The target is an SGNH domain-containing protein from Caenorhabditis tropicalis.

Target sequence: MKNSMDGSKLQAQRQNLISQIDELVEERNSHLSRIDEFSEAKVFDLHWFSLNGALKFVRKIQKAMENSSKRFSQRQEVTLITGWNNRIPWNTSIKTTLLDIYGDAIRVAENNPGRLIWSFEKKWTYADHLF

Starting antibody Fv, with the heavy chain (HC) and light chain (LC) each numbered sequentially: VH: EVKLEESGGGLVQPGGSMKLSCAASGFTRNLRKRDWVRQSPEKGLEWVAEINKKDGGIAIHYAESVKGRFTVSRDDSKSSVYLQMNSLRAEDTGIYYCSGYYRAYWGQGTLVTVSA VL: QVVLTQSPGIMSASPGEKVTITCSASSSSNLMYWFQQKPGTSPKLWIYSISFLASGVPARFRGSGSGTSYSLTISRMEAEDAATYYCQQKYNDTRTFGGGTKLEIK

The predicted pose of the binder on its target:
């Protein structure tokens, strides 16, 4: 009832809730595109992930695309929906962070600042192990 | 194999000028973003400048300590970036690194010594 | 103007010992990085976005922190971990390195 929880207990509770939300966001994304489907364009919505949840999910996408890269006949693209609204702190960090980390392979979509385009090449070898 | 290679360092007097080059080779795509980072015993690592090719143009940012004295440029036909350094001071002495692919690849560095 | 303060400046650790290096920042940003550098070599990206290990970094390394306080931890020191470690923060359009922590074996 009163503020009987200390700061470290409250922080642990917050982290548990964030993790639960990230799991739900990942489940929602499994209905948008399949990470393991090699023959279709992929769209993922990162909008509701925490920053850490989004980065973990992006690494999962990267590993899946690297594992299939020898089967590409041509460049493959993945669309990441991040939004562009700076009023949601944990959401606004995703776009900036991905562009700072992956900006040689990830670009902003030409006509939609809330979307990122992630390009994968056939025989992606040296840079494929960046993260 | 991928490689970033700096060149152009050497000895220069205070107030002098020097131009550094950083050539990229072995990458399957042009590097859009490259940084210059320098290192000295007194200050350790110090970020100097960033050049980023975006849709519609090139964005360049400088550390406050070099703004107005240093200019970054790029020549994509040579897969190279350059650092023009003017009005050099003793505190600019150090090893100058070029880094790319978001700081995952670094060159070997080129030594710049500013001394009378 | 961002200032990063690393602590300690230099330290020694025996094999198997837990090591903690800290980085205090004057501003809050999730764009926090750690670099490892050995003598005579270029820096290597070690940790990105506070807690994510770069490729090839051993699992004994951990990054943590929030707000203005960040740390790099080695659960069990190994001889090859002897190096200088730098934190870096990007805030707005600029990047700032910490002063470095030299970690020595024994």
């Amino acid at each position: 009832m009163k503020n009987s929880m200390d700061g470290s207990k409250l922080q642990a509770q917050r982290q548990n809730l964030i993790s639960q939300i990230d799991e739900l966001v990942e489940e929602r994304n499994s209905h948008l595109s399949r990470i393991d489907e090699f023959s279709e364009a992929k769209v993922f919505d990162l909008h509701w992930f925490s920053l850490n949840g989004a980065l973990k999910f992006v690494r999962k996408i990267q590993k899946a695309m690297e594992n299939s890269s020898k089967r590409f006949s041509q460049r493959q693209e993945v669309t990441l929906i991040t939004g562009w609204n700076n009023r949601i702190p944990w959401n606004t960090s995703i776009k900036t962070t991905l562009l700072d980390i992956y900006g040689d392979a990830i670009r902003v979509a030409e006509n939609n600042p809330g979307r990122l385009i992630w390009s994968f090449e056939k025989k992606w070898t040296y840079a494929d192990h960046l993260f | 194999e991928v490689k970033l290679e700096e060149s152009g360092g050497g000895l220069v007097q205070p107030g002098g000028s020097m131009k550094l080059s950083c050539a990229a080779s072995g990458f399957t795509r042009n590097l859009r973003k490259r940084d210059w980072v320098r290192q000295s015993p007194e200050k350790g690592l110090e970020w100097v400048a960033e050049i980023n090719k975006k849709d519609g143009g090139i964005a360049i940012h400088y550390a406050e300590s070099v703004k107005g004295r240093f200019t970054v440029s790029r020549d994509d036909s040579k897969s190279s970036v350059y650092l023009q350094m003017n009005s050099l001071r003793a505190e600019d002495t150090g090893i100058y690194y070029c880094s790319g692919y978001y700081r995952a690849y670094w060159g070997q560095g080129t030594l710049v010594t500013v001394s009378a | 103007q961002v200032v990063l303060t690393q602590s300690p400046g230099i330290m020694s650790a025996s094999p198997g010992e837990k090591v903690t290096i800290t980085c205090s920042a004057s501003s809050s940003s999730n764009l926090m990085y750690w670099f490892q550098q050995k003598p005579g070599t270029s820096p290597k990206l070690w940790i990105y976005s506070i807690s994510f290990l770069a490729s090839g970094v051993p699992a004994r390394f951990r990054g943590s922190g929030s707000g203005t306080s960040y740390s790099l931890t080695i659960s069990r020191m190994e001889a090859e971990d002897a190096a200088t470690y730098y934190c870096q923060q990007k805030y707005n359009d600029t990047r700032t390195f910490g002063g470095g922590t030299k970690l020595e074996i024994k």

All structures and binding effects here come from computation, not measurement.

## Variant 1: HC D55N

HC Asp55, in CDR-H2, only grazes target Val108. Bearing D55N, the binder is predicted to bind with about unchanged strength, so the starting design remains the baseline. Asn55 hydrogen-bonds to the Val108 backbone, which its amide can do as a donor, but the extra bond brings no clear benefit.

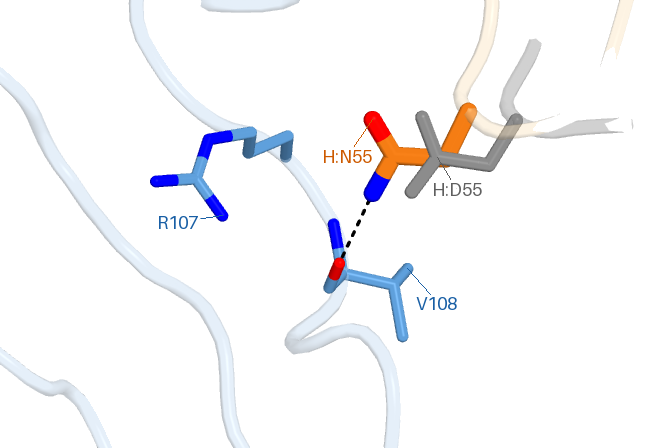
HC D55N beside target Arg107 and Val108, with the old side chain gray, the new one orange and target residues blue. Only one of the repeated predictions is pictured each time, with dashes for its possible hydrogen bonds; a bond that most other predictions lack is treated as absent in the text.

## Variant 2: HC N30E

HC Asn30, in CDR-H1, makes only glancing contact with target Asp104. The binder with N30E should bind more avidly, and it becomes the baseline.

Glu30 is just as peripheral, but its neighbors shift. HC Arg29 moves its hydrogen bond from the backbone of target Asp104 to that of Ser119, and HC Lys33 trades a salt bridge with target Asp100 for contact with Gly103. HC Tyr102 also reaches target Phe131. The gain probably comes indirectly, from how the loops settle.

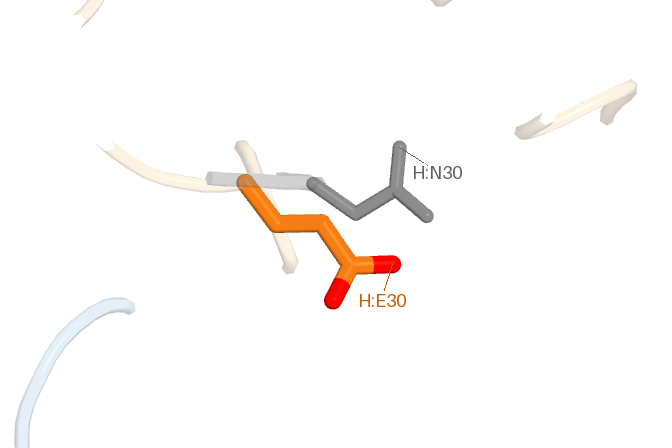
HC N30E, with no target residue near enough to draw.

## Variant 3: HC D55E + LC Y33K

HC Asp55 now rests against target Arg107. LC Tyr33, in CDR-L1, hydrogen-bonds to target Asp100 and lies against Ile101. If the binder takes both edits, it is expected to bind far less strongly, so neither is kept.

No reliable binding arrangement emerges. Lysine might seem a natural partner for Asp100, but it lacks a ring to cover Ile101. That is a plausible cause, although the two edits cannot be separated here.

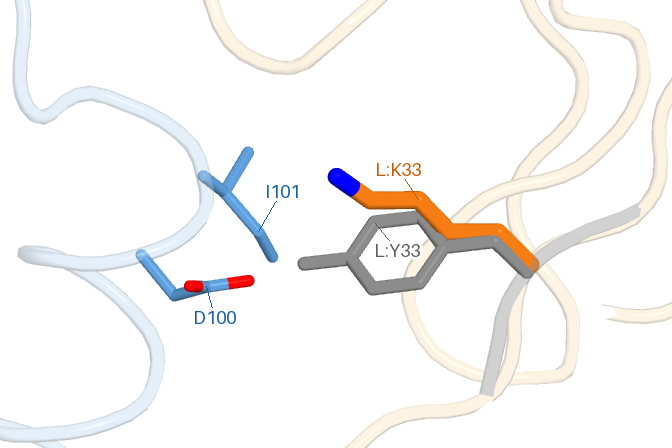
LC Y33K overlaid on the baseline's pose, with target Asp100 and Ile101.

## Variant 4: HC R32K

HC Arg32, in CDR-H1, leans on target Asp104 and hydrogen-bonds to it through its own backbone. Bearing R32K, the binder is predicted to bind far less strongly, and Arg32 stays.

Lys32 keeps the backbone bond but loses the packing, while HC Lys33 comes off target Gly103. The loop may be seated less well, though these small changes hardly explain so large a drop.

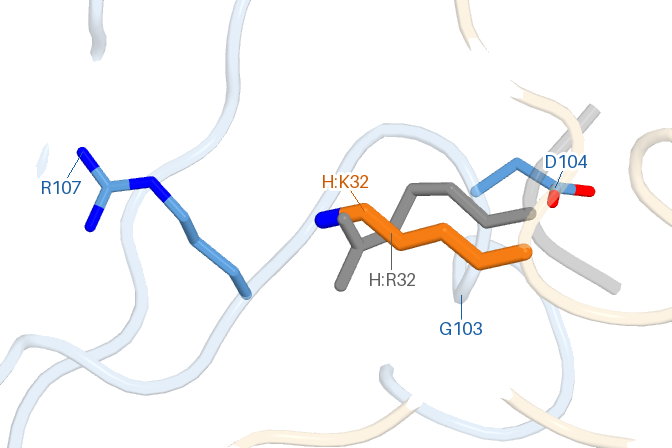
HC R32K with target Gly103, Asp104 and Arg107.

## Variant 5: HC K33N

HC Lys33 lies against target Gly103, and its backbone hydrogen-bonds to Asp104. The binder with K33N should bind far less avidly than the baseline, so the edit is dropped.

The complex cannot be modelled with confidence. Glycine leaves the target's backbone exposed, and the hydrocarbon stem of lysine can cover it. Short, polar asparagine probably does that poorly.

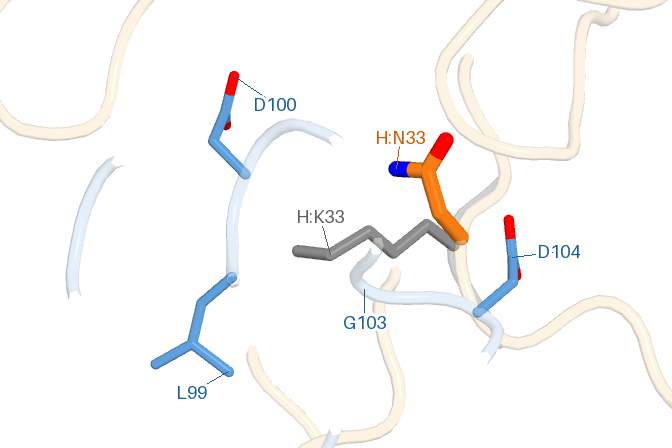
HC K33N overlaid on the baseline's pose, with target Leu99, Asp100, Gly103 and Asp104.

## Variant 6: HC L31G

HC Leu31, also in CDR-H1, just brushes target Asp104. If the binder is edited by L31G, it is expected to bind far less strongly, and Leu31 is retained.

No dependable pose is found, which losing such a faint contact does not explain. Glycine may loosen the loop that presents the backbones of HC Arg32 and Lys33 to the target.

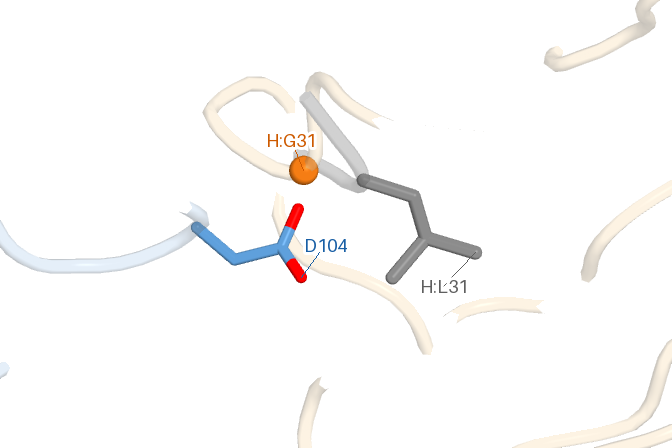
HC L31G overlaid on the baseline's pose, with target Asp104.

## Variant 7: LC Y48L

LC Tyr48 is a framework residue that sits against target Ile101 and Phe131. Bearing Y48L, the binder is predicted to bind less strongly, so the baseline holds.

Leu48 touches the same residues, but HC Tyr102 loses Phe131, and new polar contacts elsewhere do not compensate. Leucine supplies hydrophobicity, yet a broad ring probably fills this patch better.

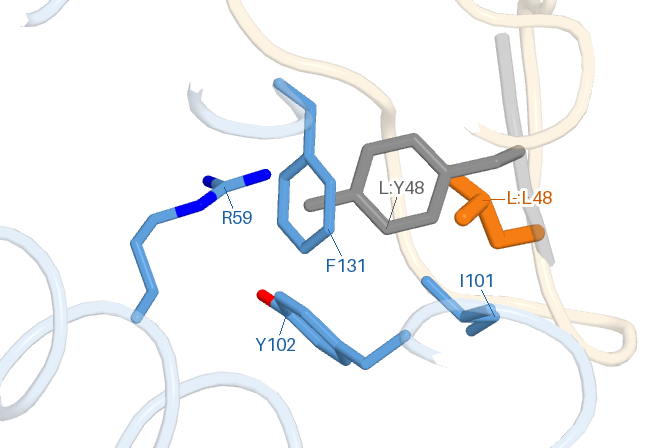
LC Y48L with target Arg59, Ile101, Tyr102 and Phe131.

## Variant 8: LC F52L

LC Phe52, in CDR-L2, spreads across target Asn52, Leu55, Lys56 and Arg59 on one helix. The binder with F52L should bind far less avidly, and the edit is discarded.

Leu52 keeps Leu55 and Lys56 but misses Asn52 and Arg59. The flat ring likely matters because it spans successive helical turns and gives the long lysine and arginine side chains a face to lie on.

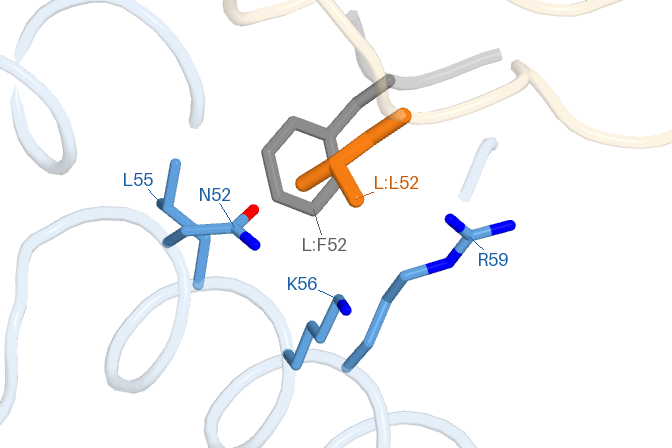
LC F52L with target Asn52, Leu55, Lys56 and Arg59.

## Variant 9: LC Y33H

Here LC Tyr33, with its hydrogen bond to target Asp100 and its contact with Ile101, is changed alone. If the binder carries Y33H, it is expected to bind far less strongly, so Tyr33 stays.

The model yields no trustworthy complex. Histidine is aromatic and can donate a hydrogen bond, but it is shorter and more polar. It probably cannot reach Asp100 while covering Ile101.

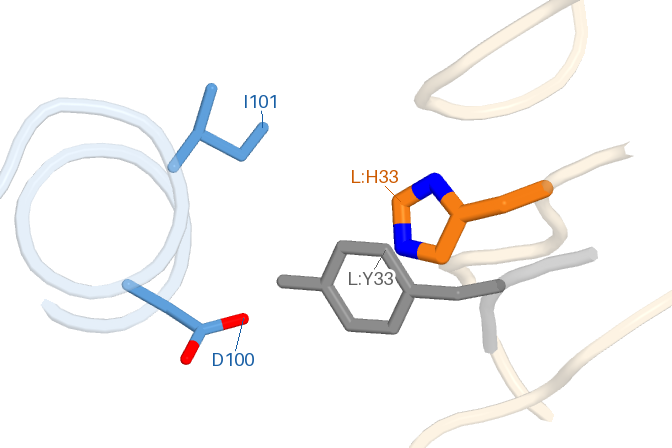
LC Y33H with target Asp100 and Ile101.

## Variant 10: HC K54Q

HC Lys54, in CDR-H2, has no persistent contact with the target. Bearing K54Q, the binder is predicted to bind more strongly, and this becomes the baseline, alongside HC N30E.

Gln54 makes no lasting contact either, although neighboring HC Asp55 now meets target Val108. Removing a positive charge from a loop near target Arg107 could help, but the contacts do not establish a reason.

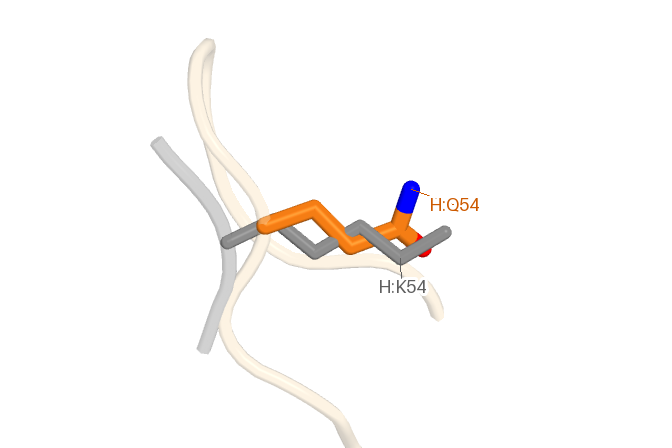
HC K54Q, with no target residue within drawing range.

## Variant 11: HC K33I + LC A54V

In this baseline HC Lys33 touches target Asp100 and Gly103, with its backbone bonded to Asp104. LC Ala54, in CDR-L2, scarcely reaches target Leu130. The binder with both edits should bind more avidly, and both join the baseline.

Ile33 gives up Asp100 but keeps Gly103 and the backbone bond, while Val54 now nestles against Leu130. Both add nonpolar surface where it plausibly fits, though neither can be credited alone. Read alongside K33N, this suggests HC position 33 needs hydrocarbon bulk more than charge.

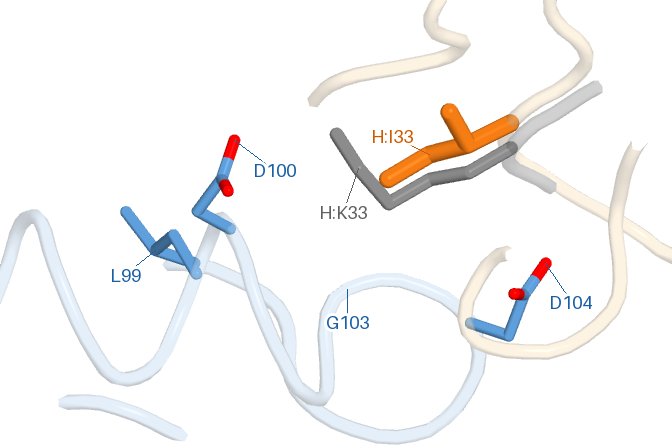
HC K33I with target Leu99, Asp100, Gly103 and Asp104.

## Variant 12: LC Y33D + Y48W

LC Tyr33 and Tyr48 both touch target Ile101, with Tyr33 also bonding to Asp100 and Tyr48 reaching Phe131. If the binder takes this pair, it is expected to bind far less strongly, and neither edit is carried forward.

The binder docks differently. Trp48 contacts target Leu55, Ile101, Leu130 and Phe131 and hydrogen-bonds to the Leu130 backbone, while Asp33 holds no stable contact. Repulsion between Asp33 and target Asp100 is a likely problem, but tryptophan's bulk could contribute too.

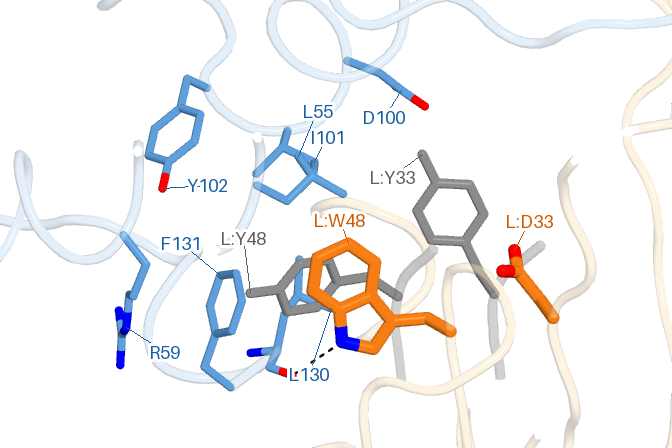
LC Y33D + Y48W with target Leu55, Arg59, Asp100, Ile101, Tyr102, Leu130 and Phe131.

## Variant 13: LC Y48N

This edit replaces only LC Tyr48, the ring against target Ile101 and Phe131. Bearing Y48N, the binder is predicted to bind far less strongly, so the baseline is unchanged.

Asn48 loses Phe131 and only skims Ile101. HC Tyr101 and Tyr102 also lose hydrogen bonds to target Asp128 and Asp104, respectively. A small polar residue apparently suits this hydrophobic patch even less than leucine does.

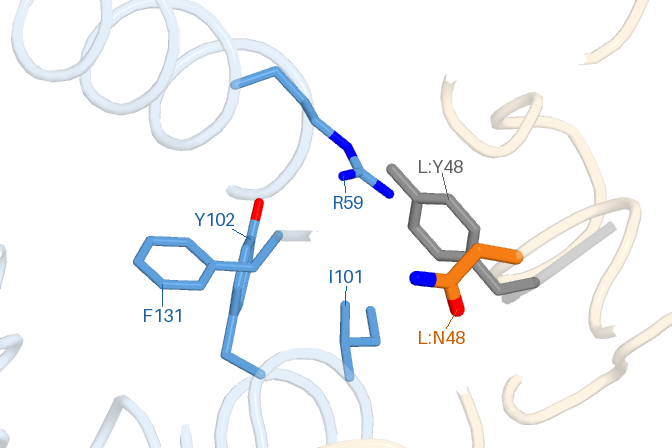
LC Y48N with target Arg59, Ile101, Tyr102 and Phe131.

## Variant 14: HC R32K

R32K returns on a baseline that has since gained HC K54Q + K33I and LC A54V. HC Arg32 still packs and bonds with target Asp104, and now also hydrogen-bonds to the Gly103 backbone. The binder with R32K should bind about as avidly as the baseline, which keeps Arg32.

Lys32 loses the Gly103 bond but this time retains both the backbone bond and the packing with Asp104. Neighboring HC Ile33 may steady the loop, though that is untested. An edit's effect evidently can depend on the surrounding sequence.

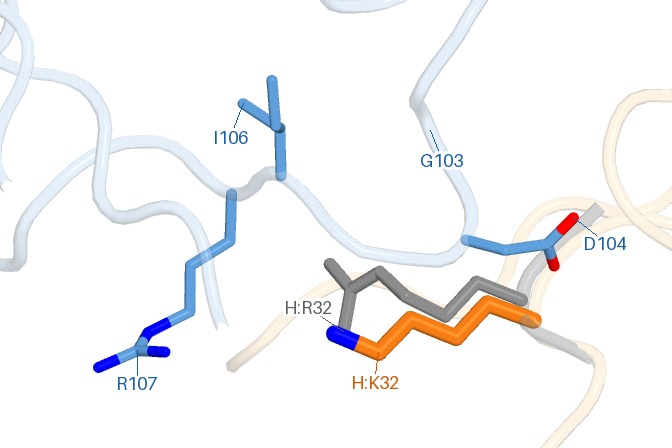
HC R32K with target Gly103, Asp104, Ile106 and Arg107.

## Variant 15: HC R103E

HC Arg103, in CDR-H3, forms a salt bridge with target Asp100 and hydrogen-bonds to its backbone. If the binder is edited by R103E, it is expected to bind far less strongly, and Arg103 stays.

No convincing bound structure results. Glutamate can make neither interaction and would face Asp100 with a like charge, which probably disrupts the center of the interface.

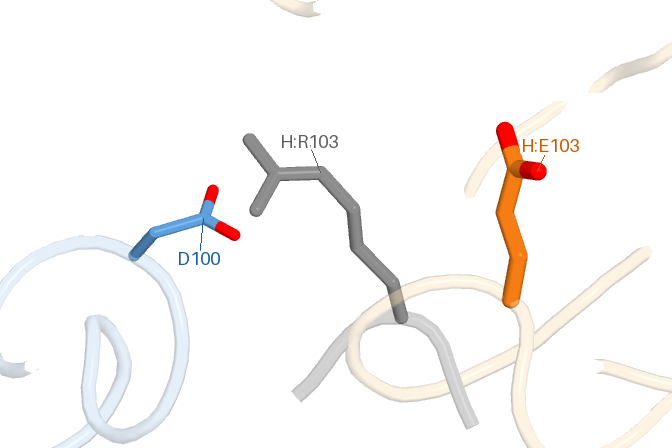
HC R103E overlaid on the baseline's pose, with target Asp100.

## Variant 16: LC R95G

LC Arg95, in CDR-L3, also forms a salt bridge with target Asp100. Bearing R95G, the binder is predicted to bind far less strongly, so the edit is not kept.

Gly95 has no regular contact with the target. LC Tyr33 also slips off target Ile101, and HC Tyr101 and Tyr102 lose packing with Asp128 and Ala105, respectively. The salt bridge may anchor its surroundings, and glycine may also loosen the loop.

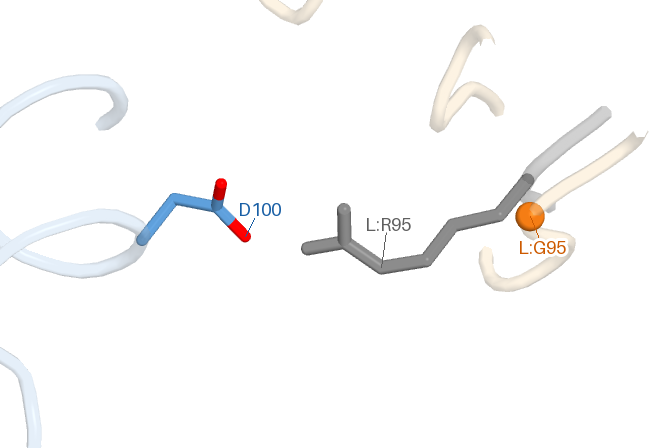
LC R95G with target Asp100.

## What the predictions favor

The best design is variant 11, carrying HC N30E + K33I + K54Q and LC A54V. It is predicted to bind far more strongly than the starting Fv, with a confidently modelled interface.

Final sequence: VH: EVKLEESGGGLVQPGGSMKLSCAASGFTRELRIRDWVRQSPEKGLEWVAEINKQDGGIAIHYAESVKGRFTVSRDDSKSSVYLQMNSLRAEDTGIYYCSGYYRAYWGQGTLVTVSA VL: QVVLTQSPGIMSASPGEKVTITCSASSSSNLMYWFQQKPGTSPKLWIYSISFLVSGVPARFRGSGSGTSYSLTISRMEAEDAATYYCQQKYNDTRTFGGGTKLEIK

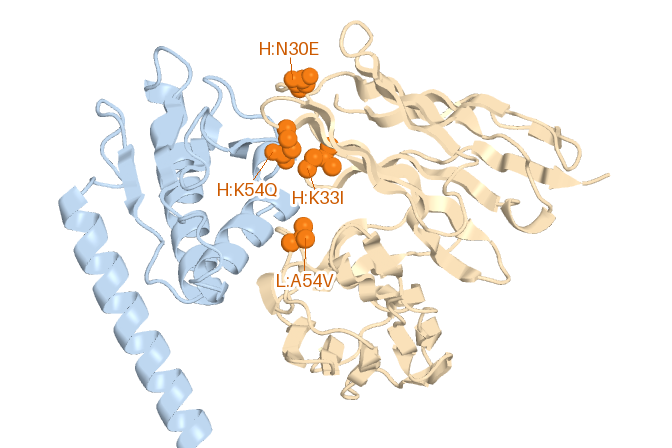
The final complex, with the target pale blue, the binder pale orange and side chains that differ from the start as orange spheres.

The predictions favor surrounding target Asp100 with positive charges and hydrogen-bond donors: HC Arg103, LC Arg95, LC Tyr33 and the untested LC Lys90. They also favor broad aromatic rings on the LC, with Tyr33 over target Ile101, Tyr48 on Ile101 and Phe131, and Phe52 along the helix from Asn52 to Arg59.

At the target's Gly103–Asp104 loop, the preferred arrangement has backbone hydrogen bonds from HC positions 32 and 33. Arginine is the safer choice at 32, and a side chain with nonpolar bulk suits 33. Isoleucine there helps in combination with LC Val54 against target Leu130. The other predicted gains come from HC Glu30 and Gln54, at the edge of the interface, and are probably indirect.

The changes to avoid are acidic residues facing Asp100, smaller replacements for the LC aromatics, asparagine at HC 33, and glycine at HC 31 or LC 95.